Editing a nanobody against sulfurtransferase TusB

The target was sulfurtransferase TusB from Gammaproteobacteria: MILHTVNKSPFSDSSFTDCLKFCRAGSSVLLIEDGVYAGKKATHYSELIENHRDITFYALAVDVNARGLKQDISTNITLISDSEFVELTVTHHSVQSWF

The starting nanobody, numbered sequentially like the target, was: EVQLVESGGGLVQPGGSLRLSCAASGFTFKLYWMYWVRQAPGKGLEWVATINNGGGSTYYVDSVKGRFTISRDNAKKSLYLQMNSLRAEDTAVYYCARNSGGGLNGIRPNLGFLYRGQGTLVTVSS

This is the structural model for those sequences.
């Protein structure tokens, strides 16, 4: 199981969509920094998330809050703290950063 | 310690309904996909239903589609199974489950590597 991290907005960079091409069933994707824009409701990218039903999506709560997105993130994405991010890194076999 | 405590089982007639509950503790519930699995008398463990970490996606074994509904409340660390139109073949011990191995999630659980509770017995009989 791979935990992927994406830190760039899909509106300005292909890292998110490239990441999805390499995801396998059971992979997780964590959105951090500007990457949290991939989770914005009613966008092409939130539809991509809904269509990748065998992938787990998370976003760092601090990055979502800093961008004013708390009420505008897809319900398919779990907001997590820094300590919960550490928990994910321990429970996955490997971590792949997309930056 | 991971703890899962199932409740709500009982005896019902065919066509009846039951709602199973599961109280979770000892882990960060909202990070994990959750499962219901069951074991009929003299049979192996069978996957029943799956719900993802946020509750937005649900999956069911074909034999229960349209009859069973899995749900979760992450604030209460609780998992539920609403079972309608029950049939004799639904008789089993039902377990609330989470994957115990590396990696968190999948549509089907790895039945050999689960945290599960003591189970709650559902008997469907005339």
């Amino acid at each position: 199981m791979i935990l992927h991290t994406v830190n760039k907005s899909p509106f300005s960079d292909s890292s998110f969509t490239d990441c999805l091409k390499f995801c396998r069933a059971g992979s997780s994707v964590l959105l951090i920094e500007d990457g949290v824009y991939a989770g914005k409701k009613a966008t092409h990218y939130s539809e991509l998330i809904e269509n990748h039903r065998d992938i787990t999506f998370y976003a760092l709560a601090v990055d979502v809050n800093a961008r004013g997105l708390k009420q505008d993130i897809s319900t398919n994405i779990t907001l997590i703290s820094d300590s919960e991010f550490v928990e994910l890194t321990v429970t996955h076999h490997s971590v792949q950063s997309w930056f | 310690e991971v703890q899962l405590v199932e409740s709500g089982g009982g005896l019902v007639q065919p066509g009846g309904s039951l709602r199973l509950s599961c109280a979770a503790s000892g882990f960060t519930f909202k990070l994990y996909w959750m499962y219901w699995v069951r074991q009929a008398p003299g049979k192996g463990l069978e996957w029943v239903a799956t719900i993802n970490n946020g509750g937005g996606s649900t999956y069911y074994v074909d034999s229960v589609k349209g009859r069973f509904t899995i749900s979760r409340d992450n604030a209460k660390k609780s998992l539920y199974l609403q079972m309608n139109s029950l049939r004799a073949e639904d008789t089993a011990v039902y377990y609330c489950a989470r994957n115990s191995g590396g990696g968190l999630n999948g549509i089907r659980p790895n039945l050999g590597f689960l945290y599960r509770g003591q189970g709650t017995l559902v008997t469907v009989s005339s």

Every structure and every effect on binding here was computed rather than measured.

Round 1 tried L31Q/T58A. The binder's L31, in CDR1, lay against target Y58 and E87 and hydrogen-bonded to Y58 through its backbone, while its T58, in CDR2, only grazed target R53. In predicted binding, the pair was far inferior to the starting design. The variant could not be placed on the target with confidence. Losing the leucine's packing seemed the likelier cause, though the edits were not separated.

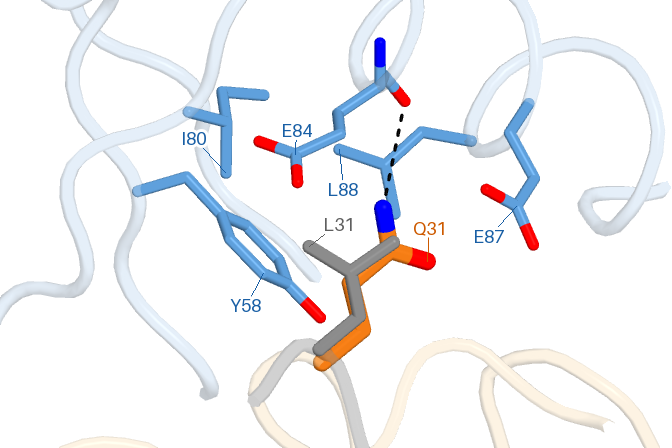
L31Q beside target Y58, E87 and L88, with the old side chain gray, the new one orange and target residues blue. Here and below, any dashes link polar atoms that lie close in one sampled model; only those that persist from model to model count as bonds in the text.

Round 2 made N53E/N99I/G106P. The binder's N53, in CDR2, hydrogen-bonded to target T78, and the other two, in CDR3, had no lasting contact. With these edits, the nanobody became a much weaker predicted binder. Again no reliable pose emerged. Glutamate may have fitted poorly beside target T78, or the other edits may have reshaped CDR3.

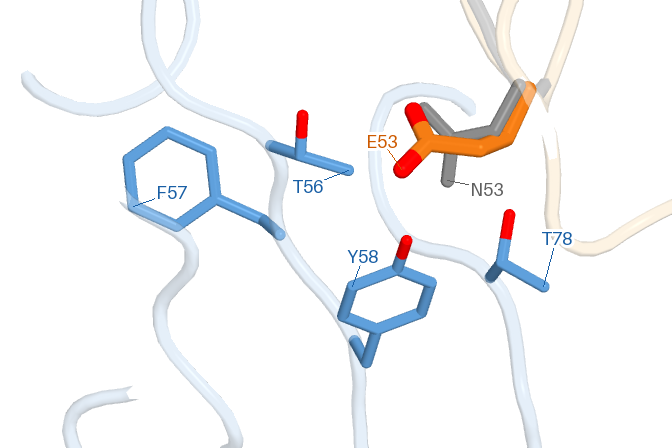
N53E, overlaid on the earlier design's pose, near target T56, F57, Y58 and T78.

Round 3 tried G102K, at a CDR3 glycine that brushed target M1, T91 and H93. All told, the variant was predicted to bind about the same, and it was not kept. The lysine lay along target T91, H92 and H93, so there was apparently room for a side chain but little to gain from this one.

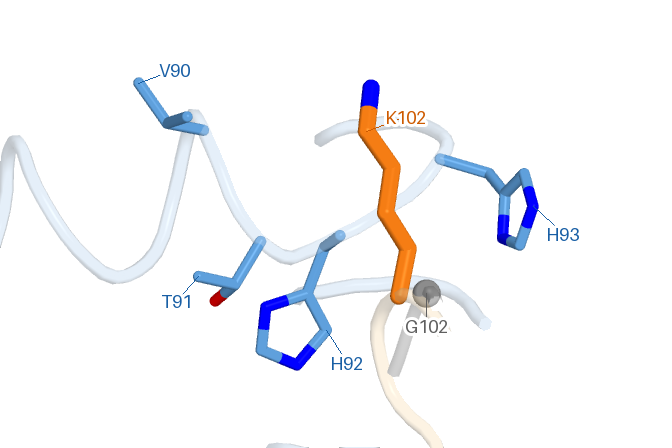
G102K with target T91, H92 and H93.

Round 4 combined Y32R/N52I/G103S. The binder's Y32 hydrogen-bonded to target E87, its N52 grazed target N76, and its G103 skimmed target M1, T91 and H92. Relative to the running best, the variant was expected to bind worse. I52 packed against target N76, but neither R32 nor S103 held a contact, and binder T28 came off target E84. A loosened CDR1 was a plausible cause: arginine did not pair with E87 despite the opposite charge.

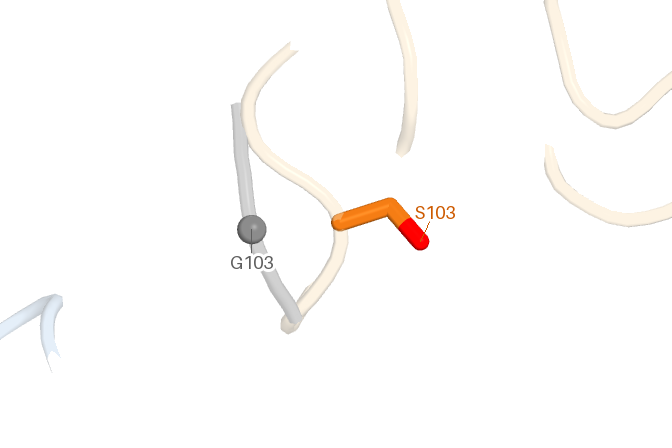
G103S, with the old binder overlaid on the new pose and no target residue near enough to draw.

Round 5 made K30E/G102T/G103Q. The binder's K30 formed a salt bridge with target E84, hydrogen-bonded to the L79 backbone and leaned on T78; both glycines lightly touched the area around target M1 and T91. Against the running best, computed binding deteriorated. E30 held on to target T78, and binder N53 gained a bond to the target's F57 backbone, but T102 and Q103 only grazed target M1. Placing an acid beside target E84 probably turned attraction into repulsion.

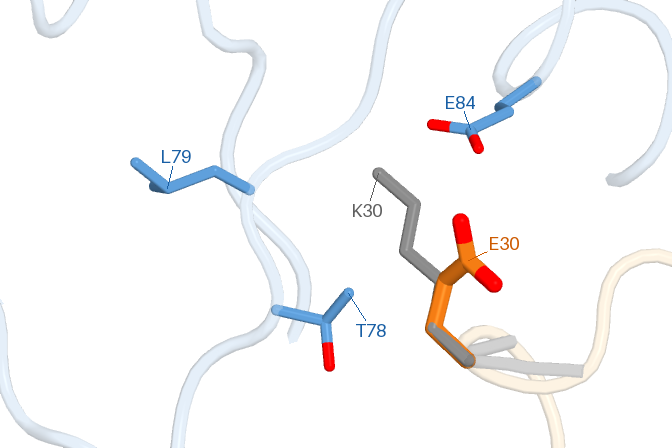
K30E with target T78, L79 and E84.

Round 6 tried G56E, where the CDR2 glycine just reached target N76. Applied to the running best, the edit favored predicted binding and was carried forward. The glutamate only skimmed target T75 and N76. Elsewhere, binder T28 gained a backbone hydrogen bond to target E87 and binder N105 bonded to target Y58, while binder Y59 lost its bond to the target's R53 backbone. The local contacts did not explain the gain, which may have come from a small shift in seating.

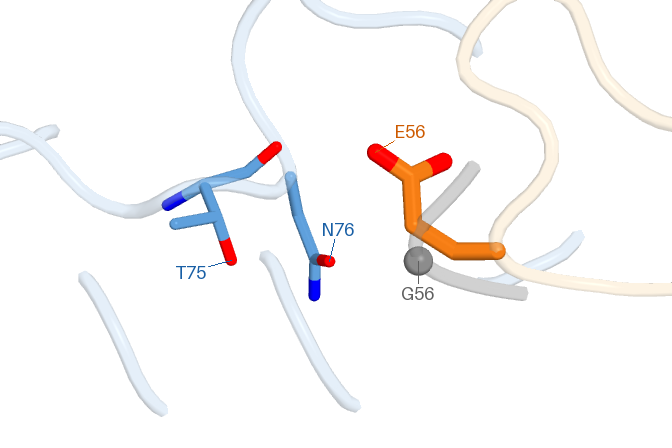
G56E with target T75 and N76.

Round 7 made N53P/G102I. The binder's N53 still bonded to target T78, and its G102 now shared a backbone hydrogen bond with target M1. As a binder, the variant was modelled as inferior to the running best. P53 rested on target T56 and I102 on target L88 and H92. Both original bonds were gone, as was binder N105's bond to target Y58, although binder Y59 regained its own. The new packing apparently did not repay those losses.

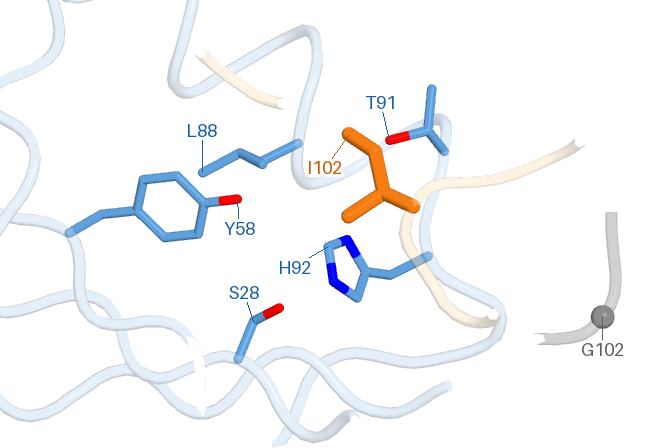
G102I near target L88, T91 and H92, with the old binder overlaid on the new pose.

Round 8 combined F27Y/T28I/N53G. The binder's F27 grazed target E87, its T28 lay against target E84 and bonded to E87 through both backbone and side chain, and its N53 bonded to target T78. Once these edits were in, the nanobody became a far weaker binder in the prediction. I28 touched both glutamates without hydrogen bonding, G53 scarcely reached T78, and Y27 held nothing. Stripping polar contacts from two loops at once probably accounted for the large drop.

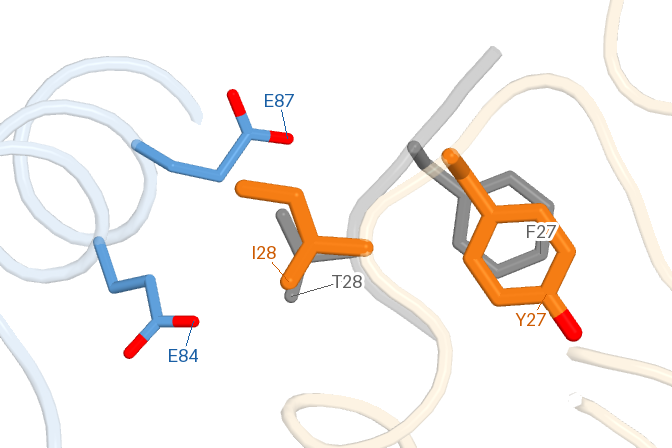
F27Y/T28I with target E84 and E87.

Round 9 tried Y32V/G102P. The binder's Y32 both packed and hydrogen-bonded with target E87, and its G102 bonded to the target's M1 backbone. Overall, the variant was computed to bind more weakly. V32 lost steady contact, binder T28 lost its backbone bond to E87, and P102 lay against target T91 and H92. Valine lacks tyrosine's reach and hydroxyl, and proline lacks a backbone NH, so either could have been responsible.

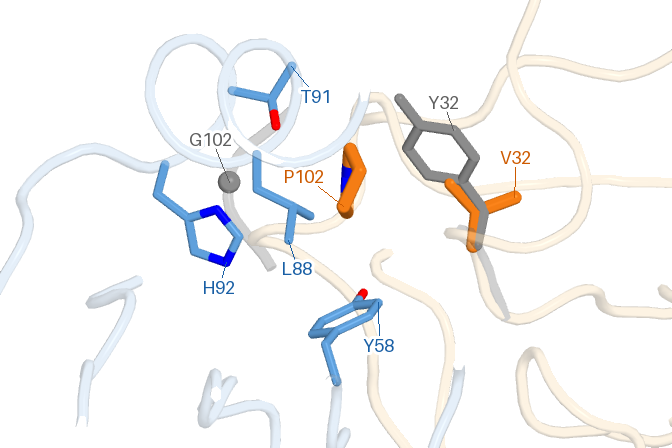
Y32V/G102P near target Y58, L88, T91 and H92, with the old binder overlaid on the new pose.

Round 10 made G54N/S57Y, at CDR2 positions with no consistent target contact. Compared with the running best, the variant was predicted to bind better, and both edits were kept. N54 hydrogen-bonded to the target's T75 backbone, while Y57 packed against target R53 and bonded to N76. The larger side chains seemed to span a gap that glycine and serine had left open.

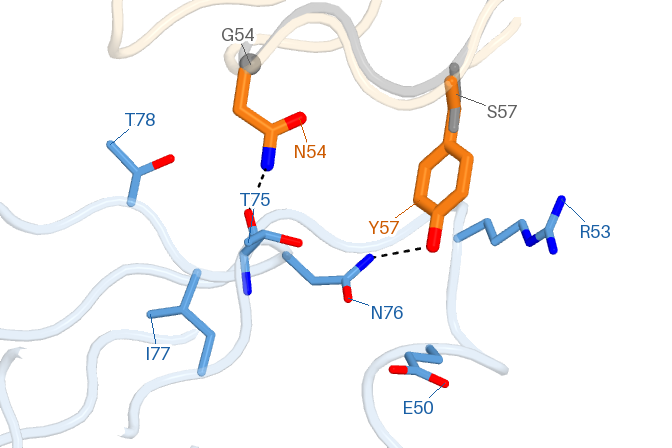
G54N/S57Y with target R53, T75 and N76.

Round 11 combined N52K/G101E/L104G. The binder's N52 and L104 by then made no lasting contact, and its G101 brushed target T91. Against the running best, modelled binding improved, and all three were carried forward. K52 hydrogen-bonded to the backbone of target R53 and I55, E101 rested on target M1, and G104 skimmed target M1 and G26. Binder Y32 also gained packing against target E87. Lysine's long reach to backbone carbonyls was an attractive explanation, though it was not tested alone.

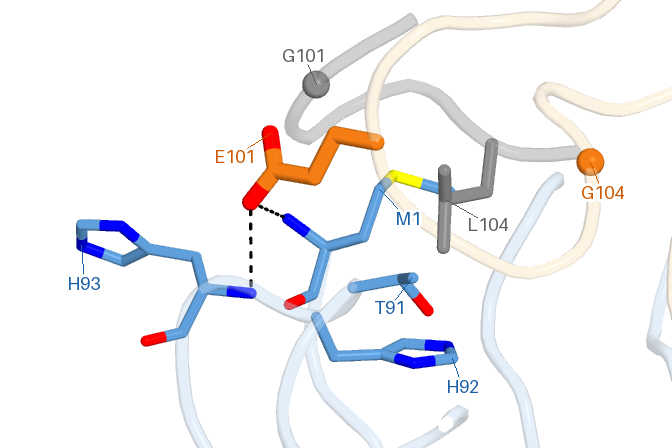
G101E/L104G with target M1, T91, H92 and H93.

Round 12 tried K52D/E101M, replacing the lysine that bonded to the target's R53 and I55 backbone and the glutamate on target M1. Applied to the running best, the pair strongly disfavored predicted binding. D52 held no contact, while M101 packed against target V90 and T91, and binder N54 and N105 picked up hydrogen bonds. Aspartate is short and cannot donate to carbonyls, which again suggested that the lysine mattered.

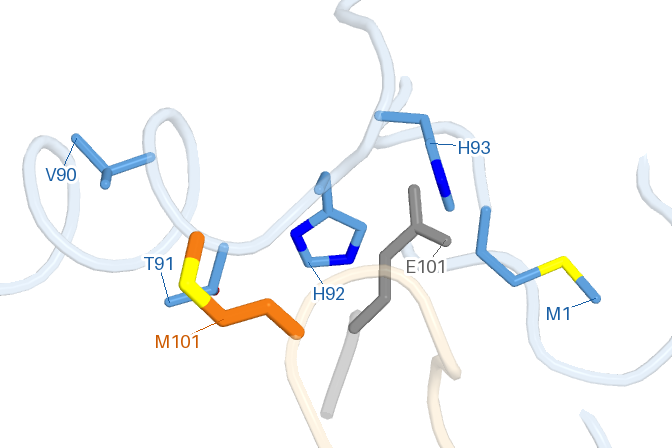
E101M with target M1, V90 and T91.

Round 13 made Y57F/G102M. The binder's Y57 lay against target R53, and its G102 now bonded backbone to backbone with target T91. In terms of predicted binding, the variant was inferior to the running best. F57 kept the packing, but M102 lost the bond and merely grazed target M1. Glycine may have allowed the loop shape that bond needed, although a role for the tyrosine hydroxyl could not be excluded.

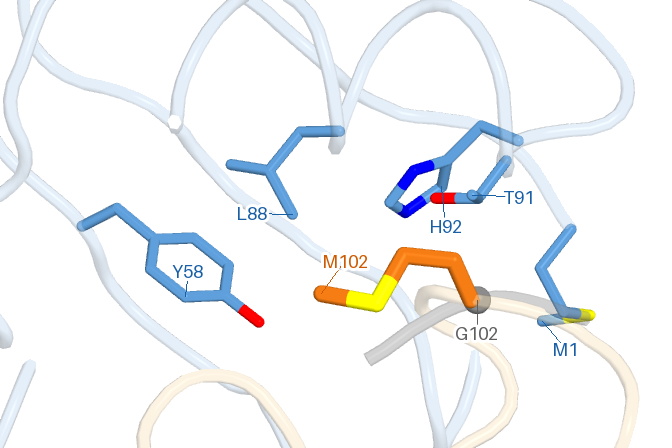
G102M with target M1, T91 and H92.

Round 14 tried G103S/F113N, both in CDR3. G103 sat loosely by target S28, Y58 and H92, and F113 had no stable contact. With the pair introduced, the nanobody became a tighter predicted binder and the new running best. S103 hydrogen-bonded to those same target residues and packed against T56, while N113 stayed unengaged, making serine the likelier contributor. The same serine had found no partner in round 4, so its value seemed to depend on the surrounding sequence.

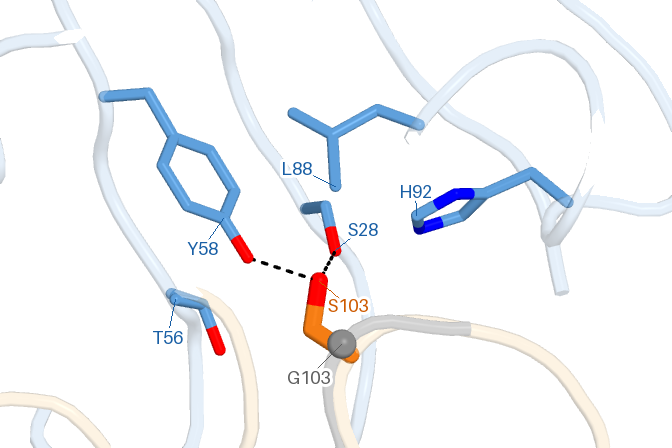
G103S with target S28, T56, Y58 and H92.

Round 15 made K30V/E56S. The binder's K30 held target E84 and the L79 backbone, and its E56 now packed and hydrogen-bonded with target T75. All told, the variant was expected to bind more weakly. V30 simply rested on target T78, and S56 brushed target N76. CDR3 gained contacts with target M1 and T91, but its S103 let go of target S28, T56 and Y58. The shorter side chains probably cost their own bonds and also shifted the binder.

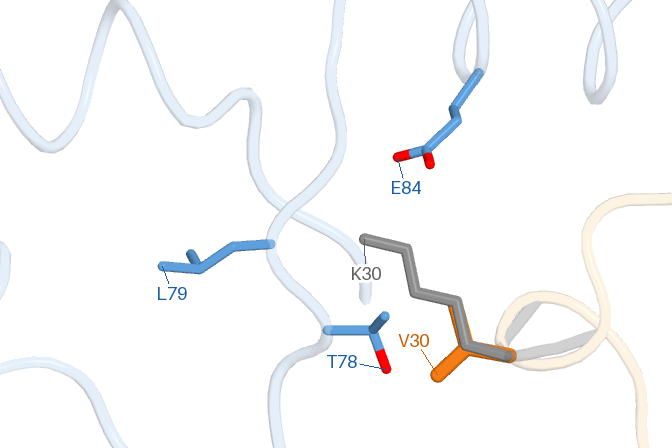
K30V with target T78, L79 and E84.

Round 16 tried E101P, where the glutamate by then only skimmed target M1 and T91. Relative to the running best, the variant was predicted to bind worse. P101 still grazed target T91, but binder Y32 came off that residue, and binder S103 lost its hold on target S28 and T56. Proline's constrained backbone likely displaced neighbors that made closer contacts than position 101 itself.

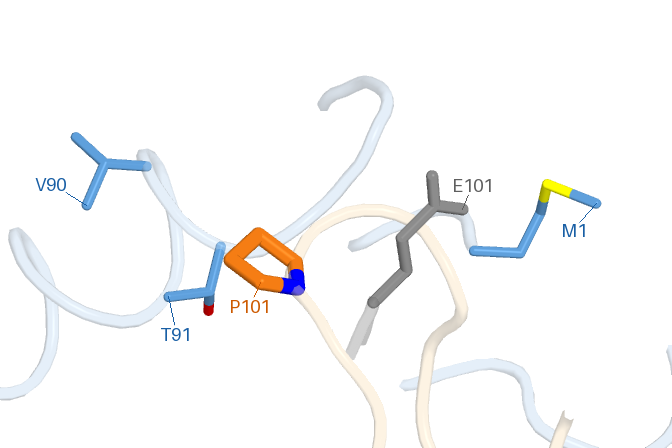
E101P with target M1, V90 and T91.

The overall best came from round 14 and carried N52K/G54N/G56E/S57Y/G101E/G103S/L104G/F113N. It had a confidently modelled interface and was predicted to bind far better than the start. Its sequence was: EVQLVESGGGLVQPGGSLRLSCAASGFTFKLYWMYWVRQAPGKGLEWVATIKNNGEYTYYVDSVKGRFTISRDNAKKSLYLQMNSLRAEDTAVYYCARNSEGSGNGIRPNLGNLYRGQGTLVTVSS

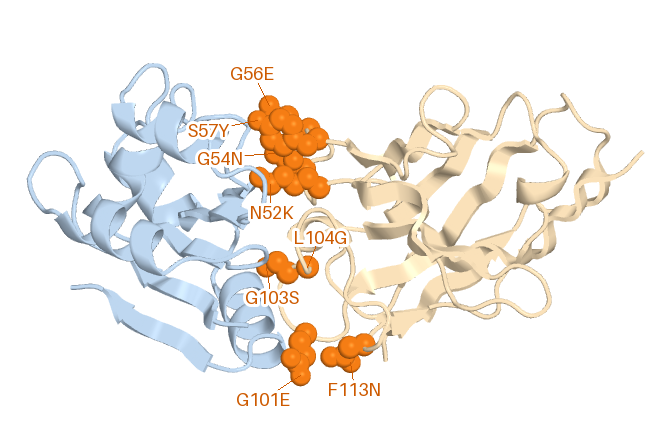
The final complex, with the target pale blue, the binder pale orange and side chains that differ from the start as orange spheres.

The predictions favored a largely polar interface spread over all three loops. In CDR1 they favored the original residues: hydroxyl-bearing T28 and Y32 for target E87, a positive K30 for target E84, and a hydrophobic L31 against target Y58 and L88. W33, never edited, lay against target R53 and D54 and bonded to T56. In CDR2 they favored a long hydrogen-bond donor at 52 for the target's R53 and I55 backbone, asparagine at 53 for target T78, polar N54 and E56 for target T75, and tyrosine at 57 for target R53 and N76. In CDR3 the preference was for small residues, with G102 meeting the target's T91 backbone and S103 fitting among target S28, Y58 and H92.

The predictions argued against acids at binder positions 30 and 52, proline at 101, and trading hydrogen bonds for nonpolar bulk. Most of these preferences were inferred from combined edits, but extra packing repeatedly failed to make up for lost polar contacts.